The target is a luciferase domain-containing protein from Aspergillus, or possibly one domain of it.

Target sequence: MTSTAIYERRIAAGETTSFMTEDIDTLLGNLKRERATVGPHYVPILDTSFYALATRNSDIIKLAESKLELHANAIFLATESLVHRTDTTRRLQGECVHIHRLKDYSLHMVLSAVDCKKVFDAGWGQRHAFSGVTIPKVLTGGRGIDLPSEYVLIYAPRTEEEVTLVMGLIMASVRYLSGAEVQ

Starting binder, a 66-residue minibinder: MIEVRDEEEVEKYLKIMIKLAKAYKEILKENYSEEEVKDKQYDFFLFMRSEFEQYILEKVEEMLKQ

In silico complex, binder last:
């Protein structure tokens, strides 16, 4: 039994769109991760690429301090209209993705159900510990957080080629949440 | 095959977090404004969430080494 069952059900219910480009889809298949390895692993171009993506797409995304992780910068949807685009983007306050820098350099992001399944089948990710969980208001000072089931952890890239793959997943996340083209 | 997240463990941890958050709120109220208490509770949640995610990650890694 894999952890993809929830995404298979959503796909069967009609969520059939992938937001990965064909070249990233191919790269994911070529770089299948045969073991989940979760130790800290830092590749310096991950940071550079992360910041460059936000700069390159400044009409749709921006960098800001994460709402979901202490002491982390995150990619957010840039405008109020994008933040309020869907119920999911509004509940996340526009946050798309951040890097878990204080720990293991994994990434936490929101992907479509199709892309979650592809990523998990390739060994590149797992459900976030609280994906699909409504966080009780008593825990958040009354703010309330509903983390969607497609909120996932992507394992830290270990090489420049793996950074290319992970950046492709980040772009897929932004496409999914914004509905816009991403460069 | 392997379920990489244990729903029972998530529920147990949420119950622990709720108990701690309530106690923390009562202590904080004696020393901080209502807005400060809300902010501190949010930060505490983010800390506990990060610790639990790391625990789950390590558990998955151990399971897959077998």
């Amino acid at each position: 039994m894999t952890s993809t069952a929830i995404y298979e059900r959503r796909i069967a219910a009609g969520e059939t769109t992938s937001f990965m480009t064909e070249d990233i889809d191919t790269l994911l298949g070529n770089l299948k991760r045969e073991r989940a390895t979760v130790g800290p692993h830092y590749v310096p171009i991950l940071d550079t690429s992360f910041y460059a993506l936000a700069t390159r797409n400044s009409d749709i995304i921006k960098l800001a301090e994460s709402k979901l992780e202490l002491h982390a910068n995150a990619i957010f949807l840039a405008t109020e209209s994008l933040v309020h685009r869907t119920d999911t983007t509004r509940r996340l306050q526009g946050e798309c993705v951040h890097i878990h820098r204080l720990k293991d350099y994994s990434l936490h992001m929101v992907l479509s159900a199709v892309d979650c399944k592809k990523v998990f089948d390739a060994g590149w990710g797992q459900r976030h510990a609280f994906s699909g969980v409504t966080i009780p208001k008593v825990l958040t000072g009354g703010r309330g957080i509903d983390l969607p089931s497609e909120y996932v952890l992507i394992y830290a890239p270990r090489t420049e080629e793996e950074v290319t793959l992970v950046m492709g997943l980040i772009m897929a996340s932004v496409r999914y949440l914004s509905g816009a083209e991403v460069q | 095959m392997i379920e990489v997240r244990d729903e029972e463990e998530v529920e147990k941890y949420l119950k622990i977090m709720i108990k701690l958050a309530k106690a923390y709120k009562e202590i904080l109220k004696e020393n901080y404004s209502e807005e400060e208490v809300k902010d501190k509770q949010y930060d505490f949640f983010l800390f506990m969430r990060s610790e639990f995610e790391q625990y789950i990650l390590e558990k998955v890694e151990e399971m897959l080494k077998q």

The site combines a nonpolar patch around target F130, I135 and L139 with exposed backbone and charged residues such as target E69, R127 and R143. The binder meets it with an N-terminal loop and two helices. All structures and binding outcomes here are computed, and none is measured. Each candidate makes one or more mutations in the incumbent, the best binder so far.

Binder A21, in the first helix, rests against target L139. Is A21I deleterious to binding?

Prediction: No, it is neutral, and the incumbent stays. Isoleucine touches the same leucine, apparently finding no new partner for its extra bulk, while binder K38 and Q41 lose contact with target G141.

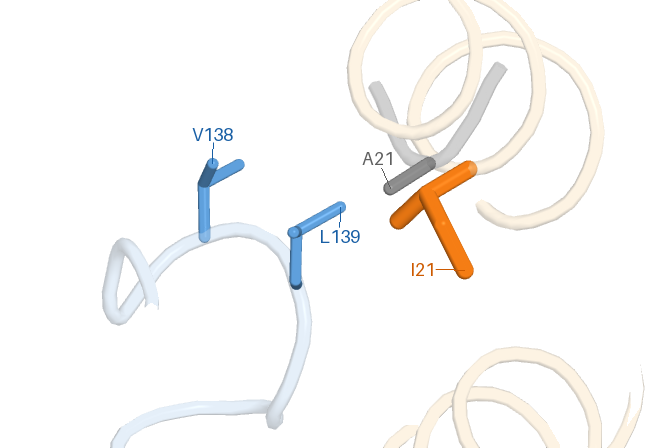
A21I beside target V138 and L139, with the old side chain gray, the new one orange and target residues blue. Each close-up shows one of several predicted models, with close polar atoms joined by dashes; only those that persist from model to model count as bonds in the text.

Binder E53, in the second helix, hydrogen-bonds to the backbone of target A129 and touches target L153. Assume E53Q is introduced. Is binding expected to drop?

Prediction: No, it stays level, and the mutation is set aside. Glutamine keeps both interactions and also lies against target H128 and A129, suggesting that the negative charge is dispensable.

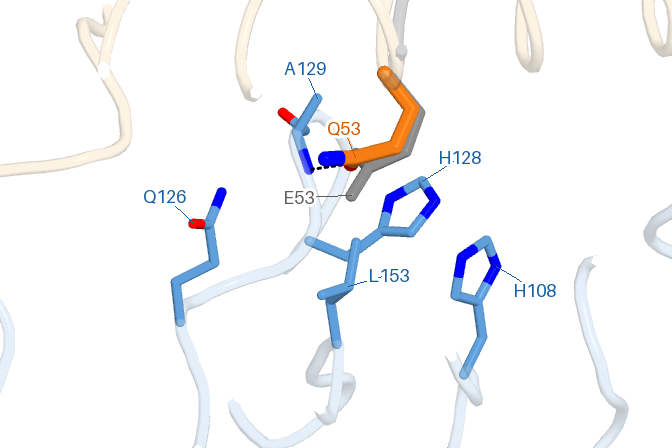
E53Q among target H108, H128, A129 and L153.

In the second helix, binder K38 touches target G141, binder F45 nestles among target I135, L139, T140 and I145, and binder Q54 grazes target K103 and D104. Imagine a version carrying K38R, F45E and Q54G. How does its affinity compare?

Prediction: Far lower than that of the incumbent, which stays. The candidate cannot be placed reliably, so its contacts are unknown. Burying a carboxylate in the nonpolar patch is a plausible cause, and glycine may weaken the helix, but no mutation is isolated.

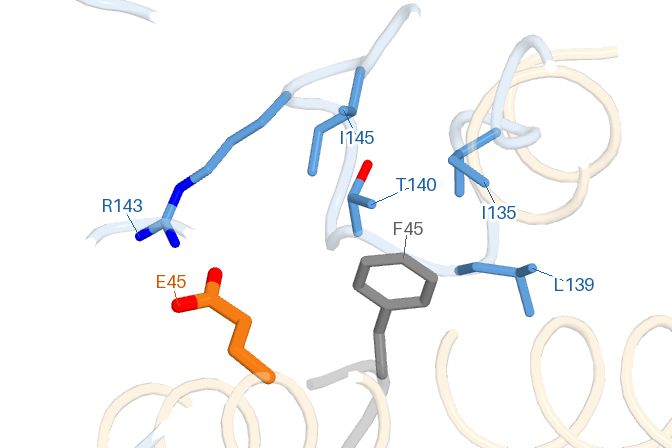
F45E laid onto the earlier design's pose, with target I135, L139, T140 and I145.

Binder D39, early in the second helix, forms a salt bridge with target R143. Is D39N a gain-of-affinity mutation?

Prediction: No, affinity is essentially unchanged, and aspartate stays. Asparagine hydrogen-bonds to the same arginine, so the charge pairing seems to matter little. Elsewhere, binder E7 loses its salt bridge with target R127.

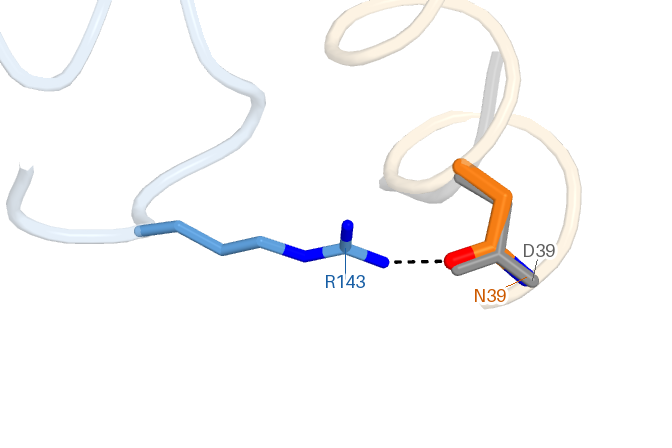
D39N next to target R143.

In the second helix, binder S50 hydrogen-bonds to target H100, while binder I56 only brushes target Q126 and A129. Are S50D and I56L together deleterious to binding?

Prediction: No, they are advantageous, and this candidate becomes the incumbent. Leucine settles against target A129. Aspartate keeps the histidine bond despite sitting near the like charge of target E69, and binder R49 loses its hydrogen bond to target H128. Closer packing or a stronger bond to histidine could explain the gain, but the two cannot be separated.

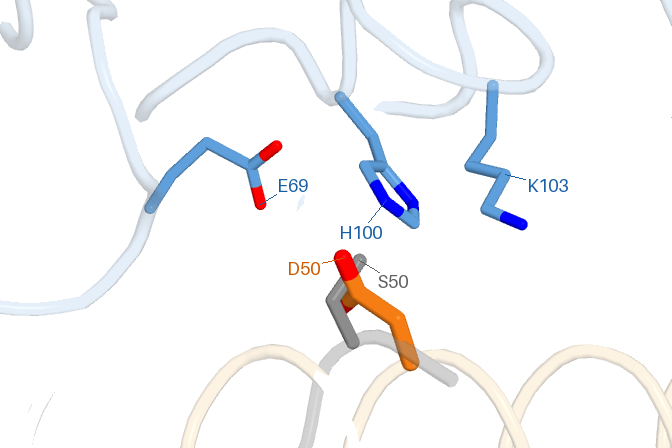
S50D with target E69, H100 and K103.

Binder Y42, in the second helix, lies against target T140, R143 and I145 and hydrogen-bonds to the backbone of target K67. Suppose Y42F is introduced. Is binding expected to drop?

Prediction: No, it rises, and Y42F is carried forward. The ring keeps its packing partners and gives up the hydrogen bond, so the hydroxyl may not repay the cost of leaving water. Distant contacts shift too: binder E61 engages target R35 and A36, while binder E51 and E53 lose polar links to target K103 and A129, respectively.

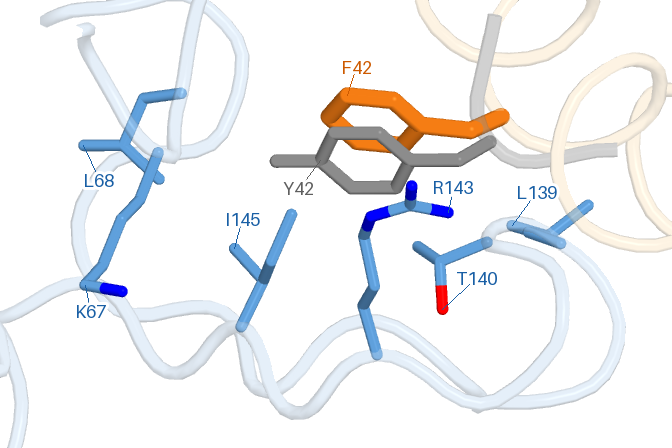
Y42F among target K67, T140, R143 and I145.

Binder V10, in the first helix, touches target F130, and binder F45 contacts target I135, L139 and T140. Binder E61, late in the second helix, pairs with target R35 and bonds to the backbone of target A36. Picture the incumbent with V10I, F45V and E61Q. How does affinity compare?

Prediction: It is far lower, and the candidate is dropped. Isoleucine only skims target A129 and V133, valine retains just target T140, and glutamine moves to target V38. The first helix also loses contacts with target V138 and L139. Removing the large ring probably loosens the nonpolar cluster, though the other mutations may contribute.

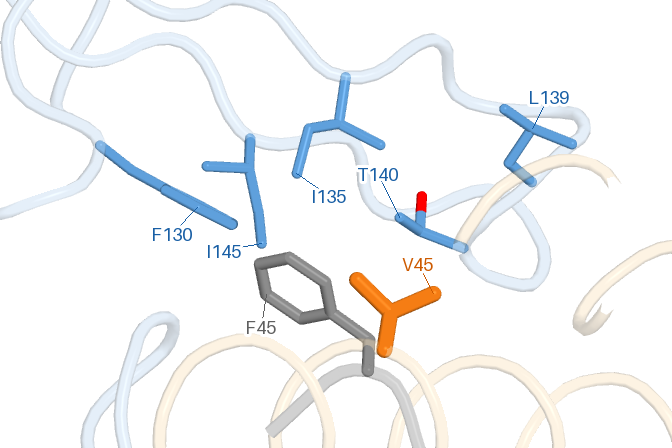
F45V with target F130, I135, L139 and T140.

Binder L64, near the end of the second helix, leans on target R35 and A36. Is L64R a gain-of-affinity mutation?

Prediction: Yes, affinity improves, giving a new incumbent. Arginine hydrogen-bonds to the backbone of target R33, E34 and G123 while still touching target R35. Its long reach and donor-rich tip likely suit exposed carbonyls that leucine cannot bond to.

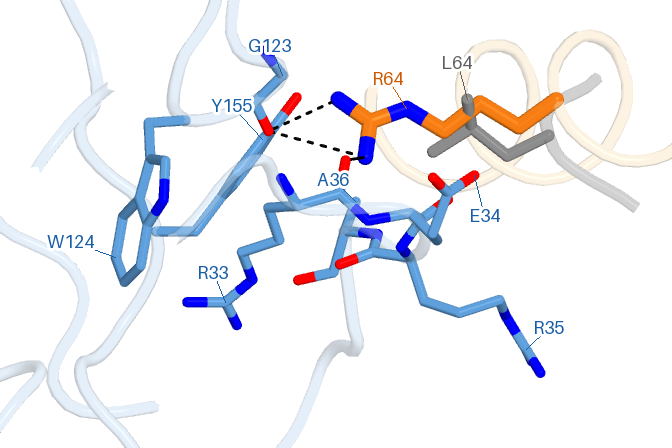
L64R near target R33, E34, R35 and G123.

Binder D39 still forms its salt bridge with target R143. Is D39G deleterious to binding?

Prediction: No, it is neutral, and the incumbent stands. Glycine makes no lasting target contact, which suggests that the bridge contributes little, as is common for ion pairs exposed to water.

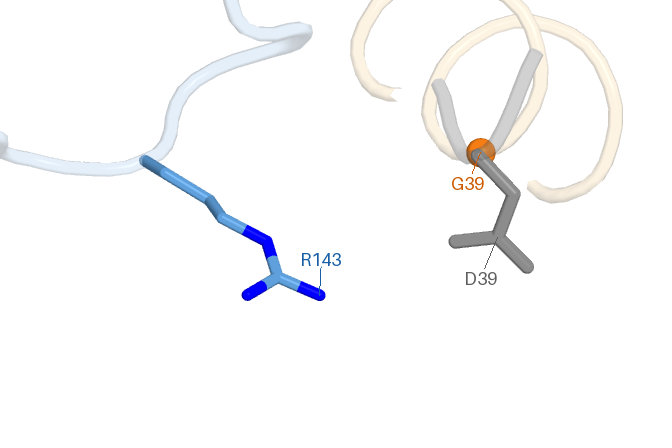
D39G beside target R143.

Binder E3, in the N-terminal loop, touches and hydrogen-bonds to target S3. Assume E3D is made. Is binding expected to fall?

Prediction: No, it holds level, and the candidate is not adopted. The shorter side chain rests against target T4 without the hydrogen bond, apparently an even trade.

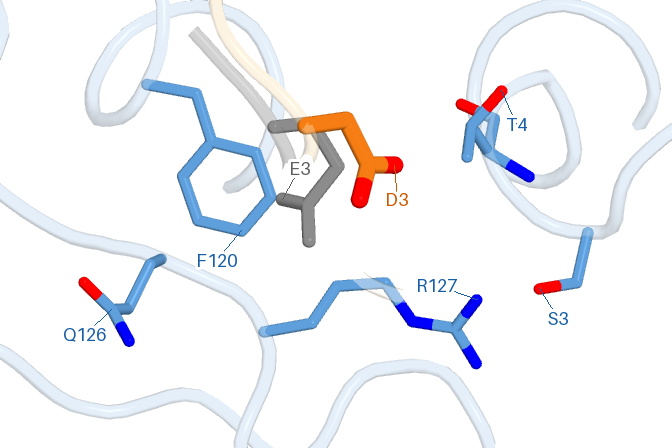
E3D near target S3 and T4.

Imagine a binder that differs from the incumbent only by D39T, replacing the aspartate paired with target R143. How does its affinity compare?

Prediction: It is comparable, so aspartate remains. Threonine finds no stable partner on the target. With asparagine and glycine also tolerated, this position seems to bear little of the interface.

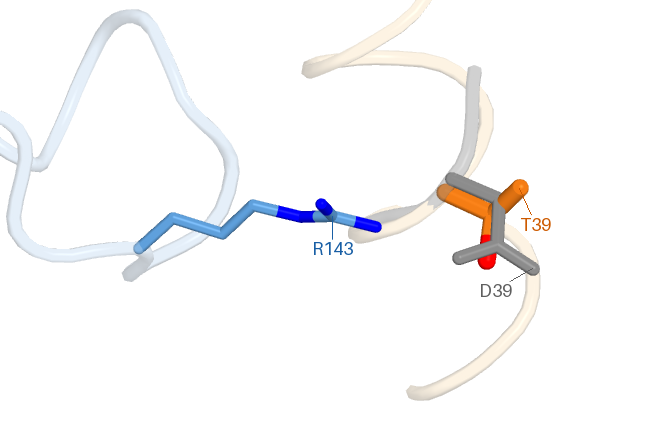
D39T alongside target R143.

Binder L46, in the second helix, sits against target E69 and L70. Does L46M bring a gain in affinity?

Prediction: No, affinity is about the same, and leucine stays. Methionine keeps the contact with target E69 but not with target L70, suggesting some latitude for nonpolar side chains of similar size.

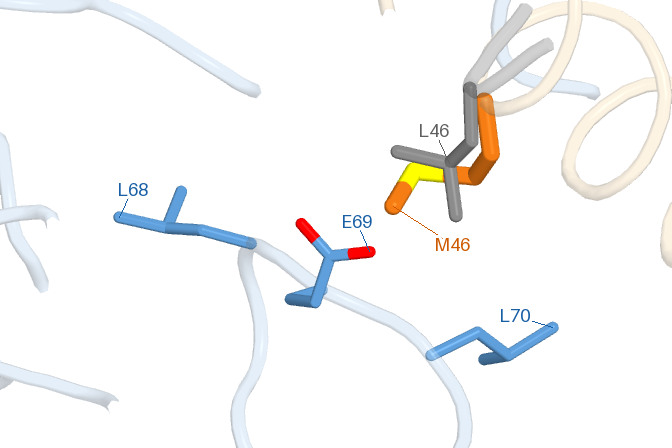
L46M with target L68, E69 and L70.

Binder R5, in the loop, hydrogen-bonds to the backbone of target H128, A129 and S131 and lies against the like-charged target R127. Binder D50 bonds to target H100 and touches target K103. Are R5Y and D50Y together deleterious to binding?

Prediction: Yes, they are deleterious, and neither is kept. Binder Y5 retains the backbone bonds to target A129 and S131 but not to target H128. Binder Y50 touches target H100 and K103 without hydrogen bonding. The lost bonds may outweigh relief from charge repulsion, though either mutation could be responsible.

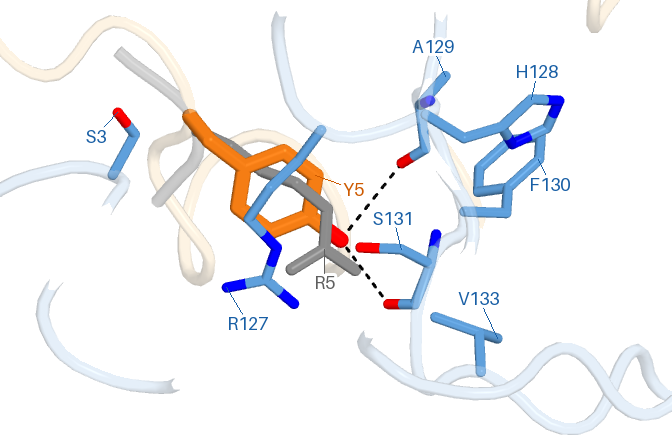
R5Y beside target R127, H128, A129 and S131.

Binder F42 rests on target T140 and R143. Suppose F42R is introduced. Is binding expected to drop?

Prediction: Yes, it drops, and phenylalanine stays. Arginine hydrogen-bonds to the backbone of target S66 and K67 but forfeits the ring's packing. Taken with Y42F, this suggests that nonpolar contact is worth more here than backbone bonds.

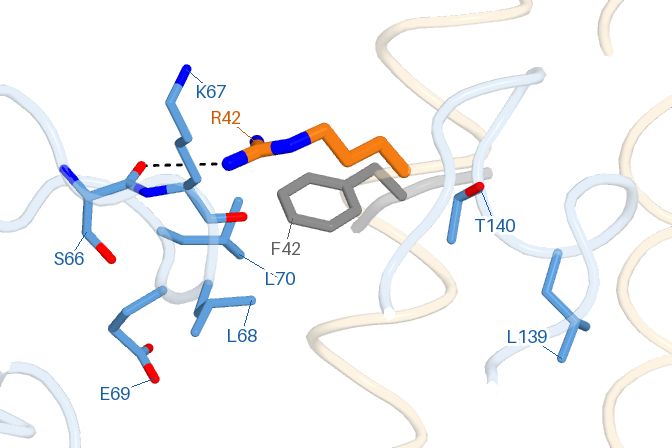
F42R among target S66, K67, L70 and T140.

Binder R49, in the second helix, forms a salt bridge with target E69 and lies against target H128 and F130. Binder R64 bonds to the backbone of target R33, E34 and G123. Imagine a version with R49K and R64Q. How does its affinity compare?

Prediction: It is lower, so both arginines stay. Lysine preserves the salt bridge and packing and adds a backbone bond to target L68. Glutamine trades the arginine's backbone partners for target A36, to which binder E61 loses its bond. Position 64 looks the likelier cause, in line with L64R, but is not isolated here.

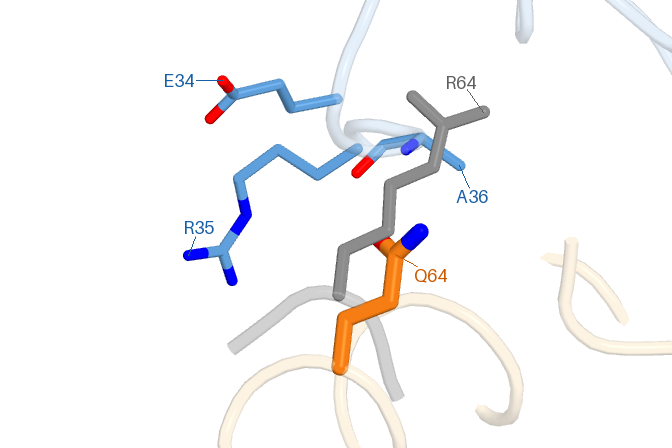
R64Q with target E34, R35 and A36, the old binder laid onto the new pose.

Binder E3 hydrogen-bonds to target S3, and binder D43, in the second helix, scarcely reaches target L70. Binder E53 now bonds to target H108 and touches target L153. Do E3D, D43E and E53Q together bring a gain in affinity?

Prediction: Yes, affinity improves, and all three are kept. Aspartate hydrogen-bonds to the backbone and side chains of target S3 and T4, glutamate settles onto target L70, and glutamine bonds to the backbone of target A129. E3D alone is neutral, as is E53Q in the starting binder, and D43E is never tried alone. The gain could therefore come from D43E or from mutations acting together.

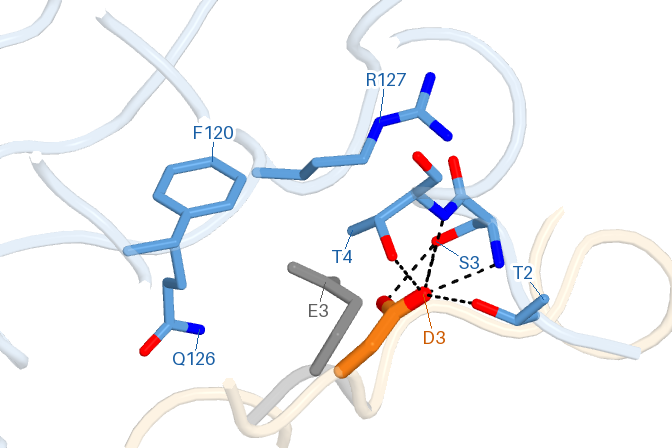
E3D with target T2, S3 and T4.

This last candidate is the best overall, and is predicted to bind far better than the starting design. It carries E3D, Y42F, D43E, S50D, E53Q, I56L and L64R.

Final sequence: MIDVRDEEEVEKYLKIMIKLAKAYKEILKENYSEEEVKDKQFEFFLFMRDEFQQYLLEKVEEMRKQ

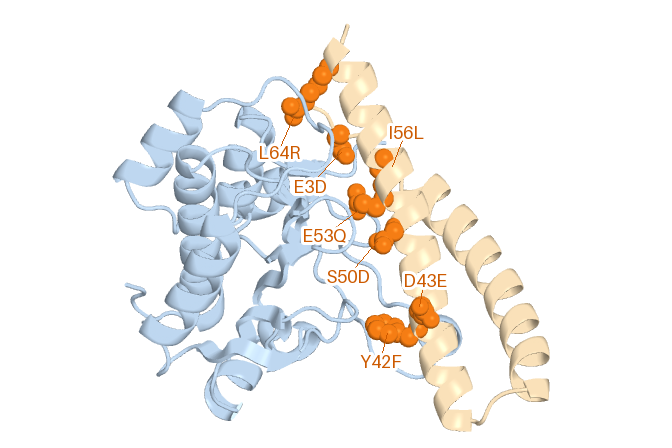
The whole final complex, with the target pale blue, the binder pale orange and side chains that differ from the start as orange spheres.

The predictions favor a nonpolar center with polar anchors on either side. Binder F45, supported by V10, L14, M17, I18 and A21 of the first helix, covers the patch around target F130 and L139. Both candidates that replace this phenylalanine fare far worse, although each carries other mutations. At binder position 42, phenylalanine is preferred to tyrosine or arginine, while position 46 accepts leucine or methionine.

Around that center, the predictions favor side chains that hydrogen-bond to exposed target backbone. Arginine at binder position 64 is the clearest case. Binder R5, D3 and Q53 also bond to backbone, but the evidence for their benefit comes only from combined mutations, as it does for binder E43, D50 and L56. At binder position 49, arginine or lysine maintains the pairing with target E69.

Changes to avoid include a small or charged residue at binder position 45, arginine at 42, a leucine in place of the arginine at 64, and tyrosines at 5 and 50 together. Enlarging binder A21 to isoleucine or varying binder D39 makes little difference to predicted binding.